Client: A tyrosine on a loop is the only aromatic residue at this mostly helical site on FliT from Pontibacillus. The target sequence is: MSQVQKLHEVTSQLYELIQEEPKTEDREEIIEKVNDLLDKREVLLQDIQGPYSEEEKQLGKEIVHMDQYVQERTNALMKQVKMDIARTKKQKSSNQKYTNPYQNVSNYDGMFMDQKK

The starting minibinder is: QEEEIEELMEMLETIEKEMKMMEKMEKILLEKVGEDDLEGILRIRARVQNKMVQPVLKLLEMVKKLLKQ

The two are predicted to dock like this:
């Protein structure tokens, strides 16, 4: 199997793994598998060398297409993370208002101590 | 709690800046390689993607653990 064929196979597995957001029970395992595939791809790229056959050129185009999708999925995951953080911040702010509307000023002093680092 | 959220927001901002910089660098590097330079194209795209995917997945894991999701 050529190095371009091996690279195509590894990229295809990455493409399949990242199509949907991982389920809670599977998330850590999927992230580990993705990281392993990325490491394998880096190793394979060290050995990629021409000249290339017409088949290898076609496989390369397919790899580029799958990489574009992986990039789009990564951007989508980042948007999801931003939404999750915003939701959490909104929830905690509501709880503080219910307890004591002036407590936010006191908590700000605590944040000042952390910023000295 | 609130401190943890602020740390995650700082990580988010750092990763976003890095992603934008890497995307700009990728575009510049791909313009310099020819369309027939398969080796160059694959190396540029994969290295940029590796630097972007791993931090985003780490941030996802941390946020989901904080939310217990």
């Amino acid at each position: 199997m050529s190095q371009v064929q091996k690279l195509h196979e590894v990229t295809s597995q990455l493409y399949e793994l990242i199509q949907e957001e991982p389920k809670t029970e599977d998330r850590e395992e999927i992230i580990e598998k993705v990281n392993d595939l990325l490491d394998k791809r880096e190793v394979l790229l060290q050995d990629i060398q021409g000249p290339y056959s017409e088949e290898e050129k076609q496989l390369g185009k397919e790899i580029v297409h799958m990489d574009q999708y992986v990039q789009e999925r990564t951007n989508a995951l980042m948007k999801q993370v931003k939404m999750d953080i915003a939701r959490t911040k909104k929830q905690k702010s509501s709880n503080q208002k219910y307890t004591n509307p002036y407590q936010n000023v006191s908590n700000y002093d605590g944040m000042f101590m952390d910023q000295k680092k | 709690q609130e401190e943890e959220i602020e740390e995650l927001m700082e990580m988010l901002e750092t990763i976003e800046k890095e992603m934008k910089m890497m995307e700009k660098m990728e575009k510049i590097l791909l313009e310099k390689v020819g369309e027939d330079d398969l080796e160059g194209i694959l190396r540029i795209r994969a290295r940029v993607q590796n630097k972007m995917v791993q931090p985003v997945l780490k941030l996802l894991e941390m946020v989901k653990k904080l939310l217990k999701q």

Consultant: That binder has two helices, and the second makes most of the contacts. Every structure and binding verdict here comes from computation, not measurement.

Client: Does Q to S at binder position 1 make a weaker or stronger partner?

Consultant: Neither, the prediction suggests. Both side chains only graze the target's K92 from the binder's tip, so there is little to lose. The starting design stays.

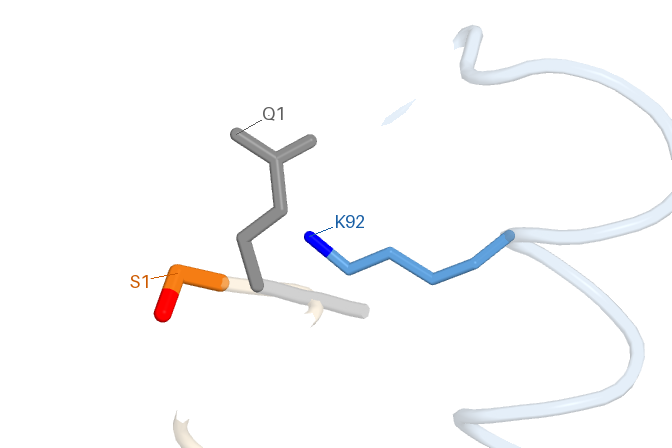
Q to S at position 1 near target K92, with the old side chain gray, the new one orange and target residues blue. The close-ups each come from a single predicted structure, whose polar contacts are dashed; the text follows the consensus of the predictions, so the two can differ.

Client: Does affinity rise or fall with I to H at position 5 plus V to W at position 53?

Consultant: Predicted affinity falls sharply, and both are dropped. On the first helix, H5 keeps the contacts with target T88 and K89. On the second, W53 reaches target L14, I18, V34 and V70 but leaves T74, and binder Q54 and L60 lose packing. The large ring may push the helices apart, though neither mutation is tested alone.

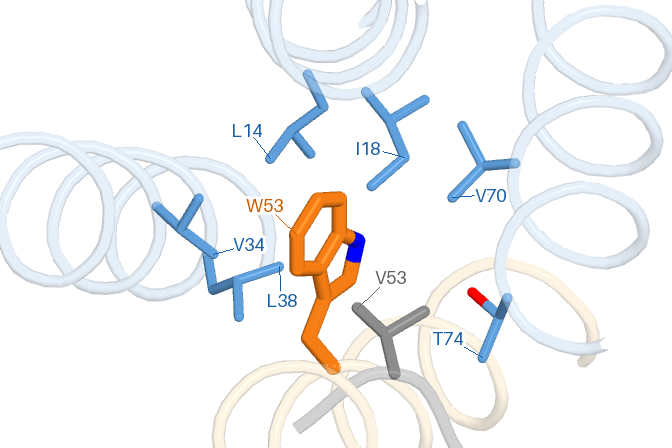
V to W at position 53, with target L14, I18, V34, L38, V70 and T74.

Client: I wonder whether E to S at position 16 weakens the binder.

Consultant: It is predicted to be equivalent, and isn't kept. E16, on the first helix, rests against target M78 and forms a salt bridge with K82. Serine hardly reaches either, so that bridge seems dispensable.

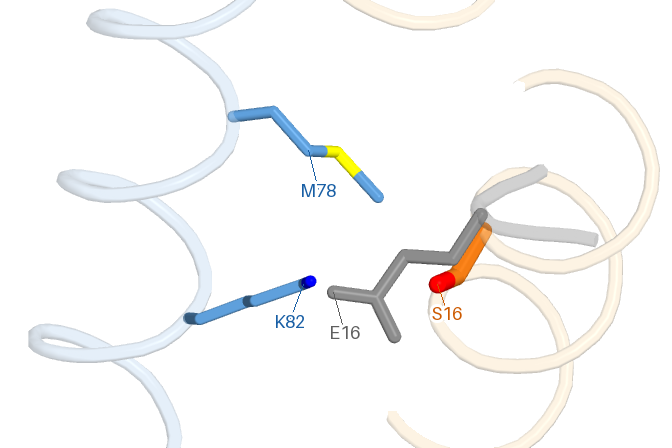
E to S at position 16, with target M78 and K82.

Client: Does L to F at position 12 impair binding?

Consultant: No, modelled binding is intact. The ring keeps leucine's contacts with target M78, K82 and I85 and adds V81, while binder E16 loses its salt bridge. The patch apparently accepts extra bulk without rewarding it, so leucine stays.

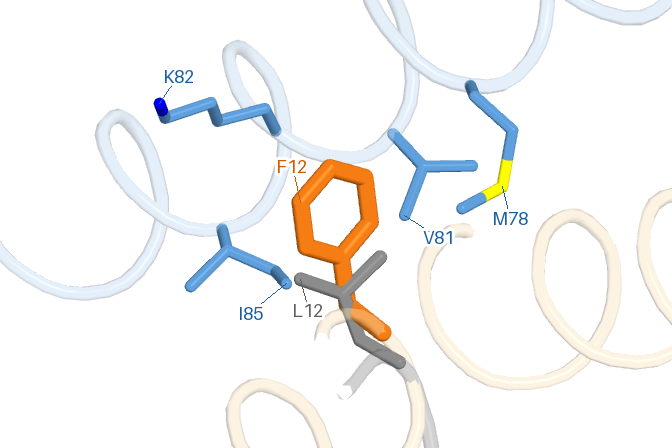
L to F at position 12, with target M78, V81, K82 and I85.

Client: Is the mutant with A to L at position 46 weaker or stronger?

Consultant: Stronger, by prediction, and it becomes the best design so far. Alanine, on the second helix, only brushes target R41 and L45. Leucine settles against both, plus L7, I63 and D67, probably filling a vacant, partly hydrophobic pocket. Binder R45 also gains a salt bridge to target D67.

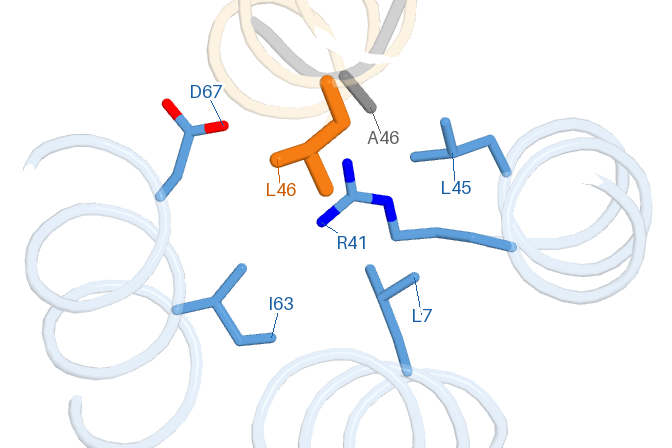
A to L at position 46, with target L7, R41, L45, I63 and D67.

Client: Explain whether R to E at position 45 gains or loses affinity against that new best.

Consultant: It loses predicted affinity, so arginine stays. R45 lies against target V64 and pairs with D67. Glutamate gives up both and puts a negative charge beside D67, which likely repels it.

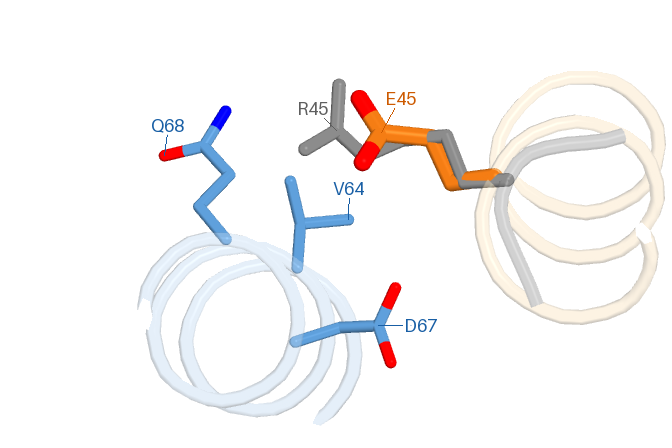
R to E at position 45, with target V64, D67 and Q68.

Client: Might L to K at position 46, with Q to E at position 69, make a weaker binder?

Consultant: Yes, far weaker in the model, and neither is kept. K46 forms a salt bridge with target D67, but loses I63 and sits near the positive R41. At the binder's end, E69 pairs with target R87 yet approaches the negative D84. Putting a charge in the pocket is a plausible cause, but the pair can't be separated.

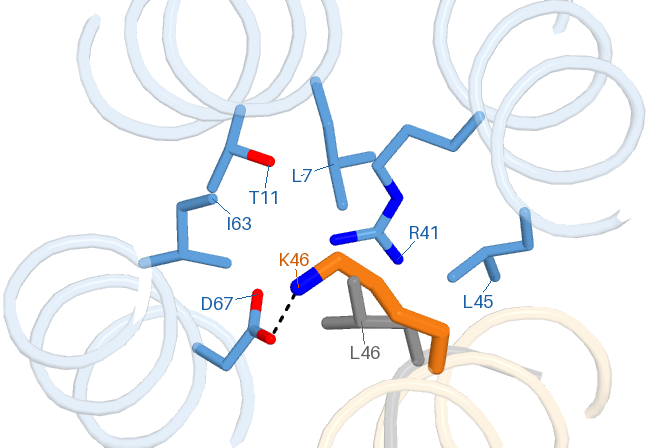
L to K at position 46, with target L7, T11, R41, L45, I63 and D67.

Client: Is binding impaired by L to M at position 8 plus R to K at position 45?

Consultant: No, predicted binding holds level, and the best design so far is unchanged. M8, on the first helix, leans on target I85, which leucine only skims. K45 keeps target V64 but lacks the bridge to D67. Unless M8 compensates, avoiding a negative charge at 45 seems to matter more than that bridge.

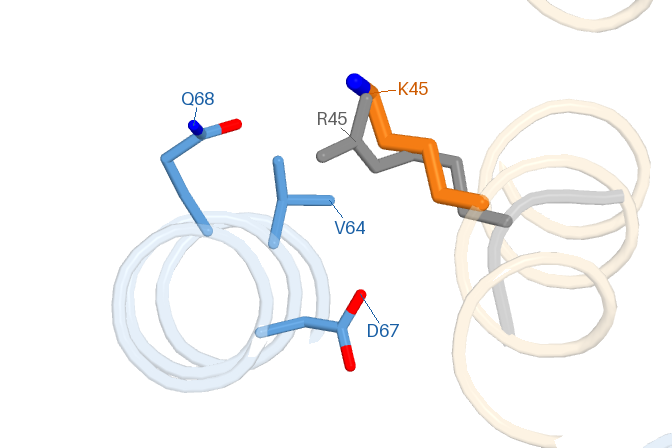
R to K at position 45, with target V64, D67 and Q68.

Client: Do L to F at position 8 and R to A at position 47 give a weaker or stronger partner?

Consultant: Weaker, the calculation indicates, so both are set aside. F8 gains contact with target I85. Binder R47 lies against target E42 and forms a salt bridge with it, whereas alanine just grazes target L45. Losing that pairing may be the cost, though the phenylalanine could contribute.

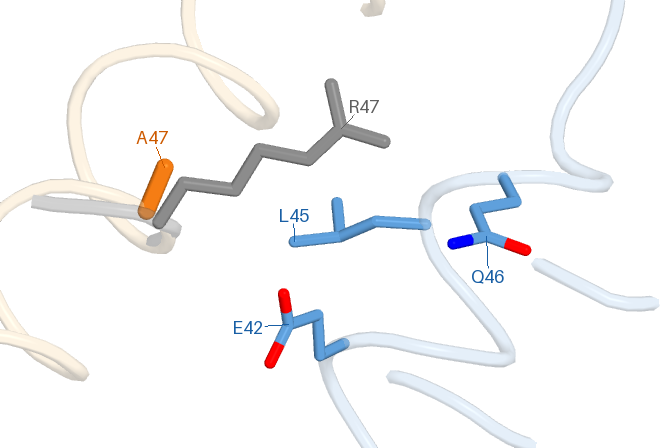
R to A at position 47, with target E42, L45 and Q46.

Client: Does K to N at position 64 gain or lose affinity?

Consultant: It loses affinity in the prediction, and lysine stays. Near the end of the second helix, K64 bridges two target acids, E21 and D84. Short, neutral asparagine still touches target R27 but pairs with neither acid, which probably explains the drop.

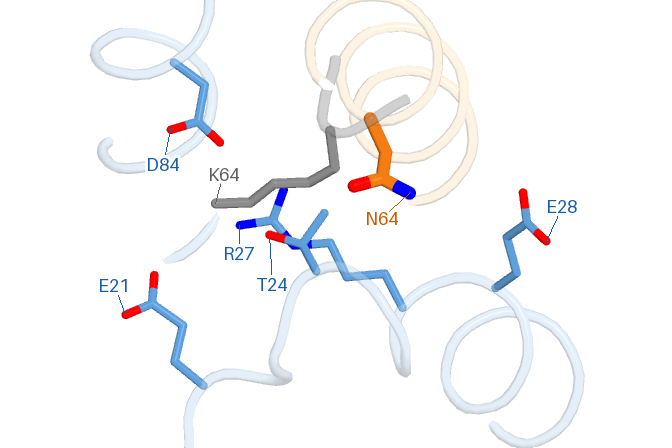
K to N at position 64, with target E21, T24, R27, E28 and D84.

Client: Could you tell me whether V to S at position 56 weakens the binder?

Consultant: Yes, it is predicted to be weaker, so valine remains. V56 nestles against target T74 and M78. Serine keeps only M78, and binder L12 loses its own contact with that methionine. A small polar group seems a poor fit for this hydrophobic cluster.

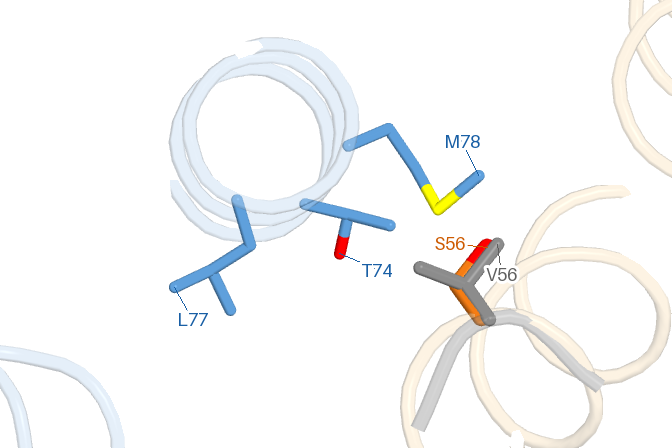
V to S at position 56, with target T74, L77 and M78.

Client: Does E to I at position 39 impair binding?

Consultant: Yes, computed binding suffers, and the mutation is dropped. E39, early in the second helix, lies against the target's loop at I48 and Y52 and hydrogen-bonds to the tyrosine. Isoleucine touches both, but its side chain cannot hydrogen-bond, suggesting that the loop wants a polar partner.

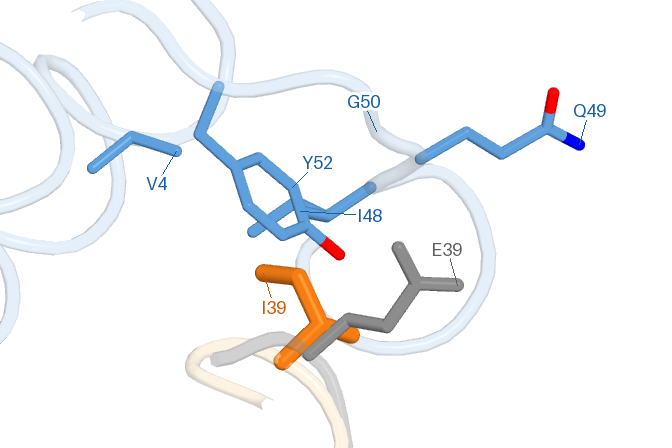
E to I at position 39, with target V4, I48, Q49, G50 and Y52.

Client: Weaker or stronger with L to D at position 46?

Consultant: Much weaker, as predicted, so leucine stays. Aspartate forms a salt bridge with target R41 and still touches L45, but abandons L7, I63 and D67. One charge pair apparently can't repay the lost packing and the cost of shielding an acid from water.

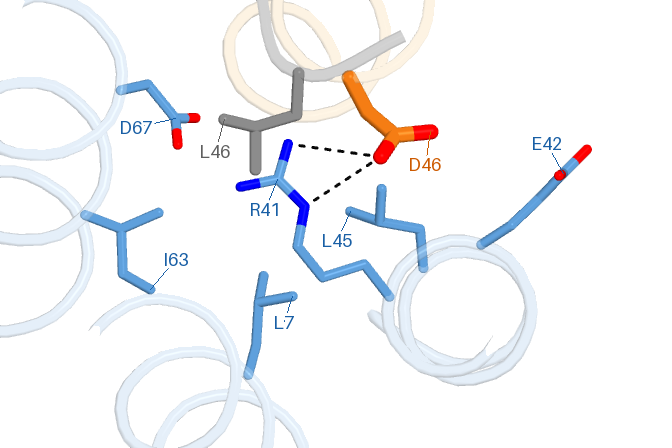
L to D at position 46, with target L7, R41, E42, L45, I63 and D67.

Client: Explain what M to A at position 9 does to affinity.

Consultant: Predicted affinity is conserved, and the mutation isn't adopted. M9 rests on target I85 and K89, which alanine scarcely reaches. Binder E6 gains a salt bridge to K89, so either that compensates or the methionine contributes little.

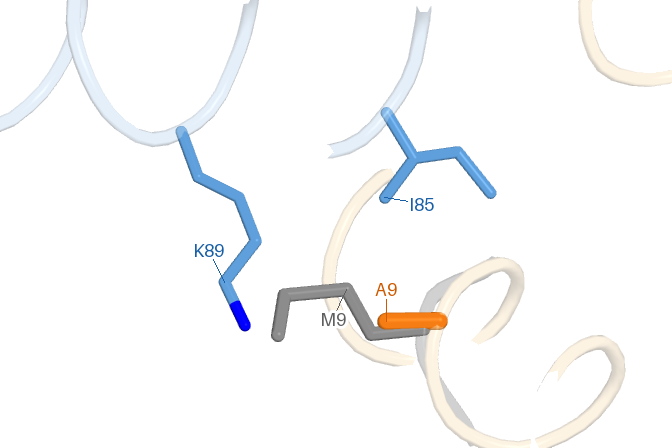
M to A at position 9, with target I85 and K89.

Client: I wonder whether E to M at position 61 makes the binder weaker.

Consultant: No, just equivalent in the model, so glutamate stays. E61, on the second helix, touches target I31 and sits near the like-charged E28. Methionine lies against both and removes the repulsion, which appears to cost little anyway.

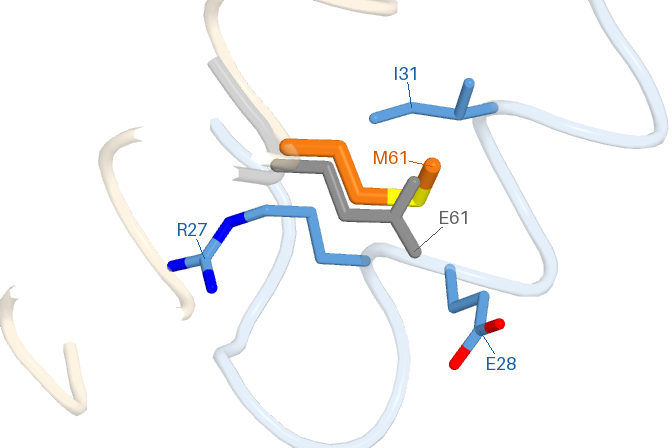
E to M at position 61, with target R27, E28 and I31.

Client: Does E to K at that position impair binding?

Consultant: No, binding is expected to be about the same, and again nothing is carried forward. Lysine touches target E28 without forming a salt bridge, and loses I31. Negative, neutral and positive side chains all fare alike here.

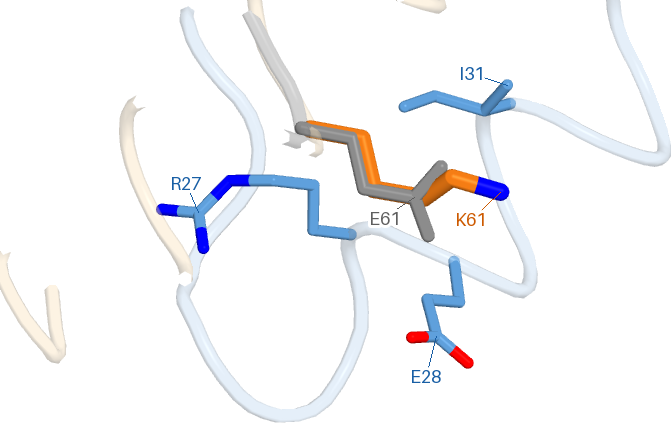
E to K at position 61, with target R27, E28 and I31.

Client: Is the partner weaker or stronger with E to R at position 39 plus V to L at position 53?

Consultant: Stronger, the model says, making this the best design so far. R39 hydrogen-bonds to the backbone of target I48, and its own backbone bonds to Y52, although binder R43 loses backbone bonds to target Q46 and I48. L53 keeps valine's contacts with target L38 and T74 and adds V34. Polar contact with the loop and a snugger hydrophobic fit could both help, but neither mutation can be credited alone.

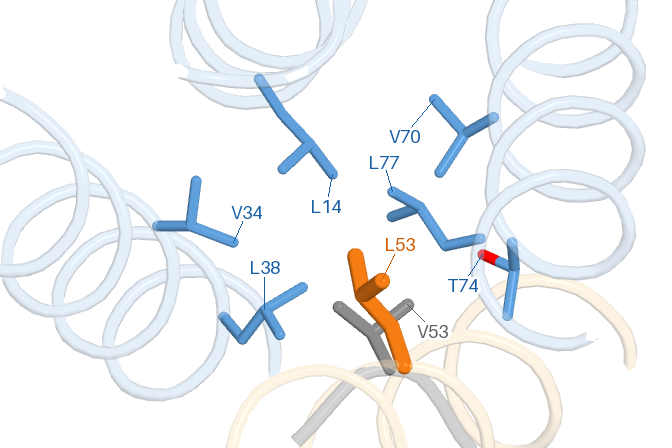
V to L at position 53, with target L14, V34, L38, V70, T74 and L77.

Client: Does Q to K at position 54 gain or lose affinity from there?

Consultant: Neither, by prediction, so glutamine stays. Both side chains touch target L38, and a hydrogen bond to target D39 becomes a salt bridge. The two polar contacts seem interchangeable.

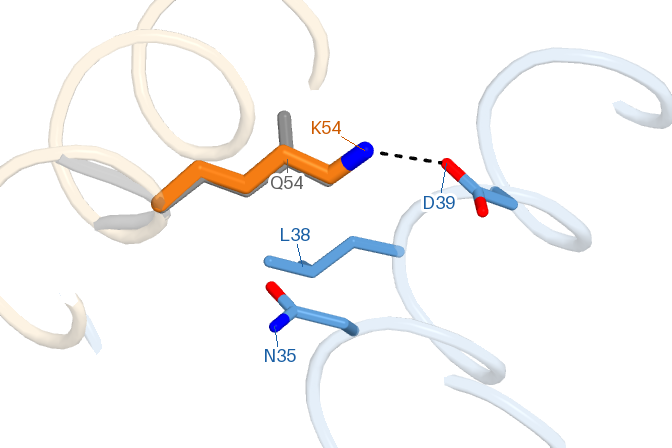
Q to K at position 54, with target N35, L38 and D39.

Client: Which design is best overall?

Consultant: The one carrying A to L at position 46, E to R at position 39 and V to L at position 53, which is predicted to bind better than the start and has a confidently modelled interface: QEEEIEELMEMLETIEKEMKMMEKMEKILLEKVGEDDLRGILRIRLRVQNKMLQPVLKLLEMVKKLLKQ

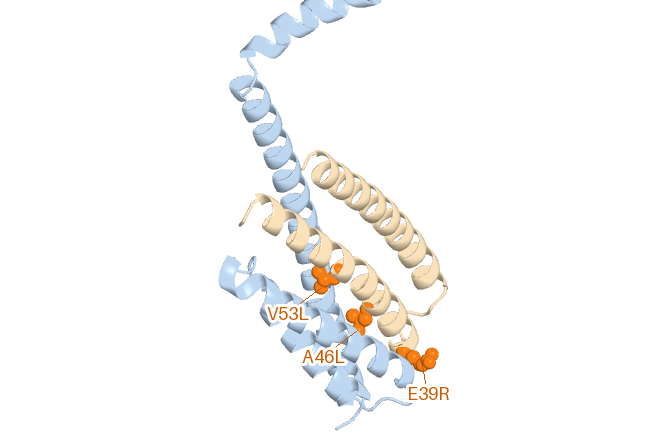
The final complex, with the target pale blue, the binder pale orange and side chains that differ from the start as orange spheres.

Client: So what does this target want from a binder?

Consultant: The predictions favor hydrophobic side chains of moderate size along the binder's second helix. The clearest case is leucine at 46, against target L7, L45 and I63. Valine suits 56, by target T74 and M78, and leucine sits well at 53, by V34 and L38.

Around that core, they favor lysine at 64 between target E21 and D84, a positive residue at 45 near D67, probably arginine at 47 for E42, and a hydrogen-bonding side chain at 39 for the loop. Binder positions 1, 9, 12, 16, 54 and 61 tolerate the changes tried.

They disfavor charge at 46, especially aspartate, along with glutamate at 45, serine at 56, isoleucine at 39 and possibly a ring as large as tryptophan at 53.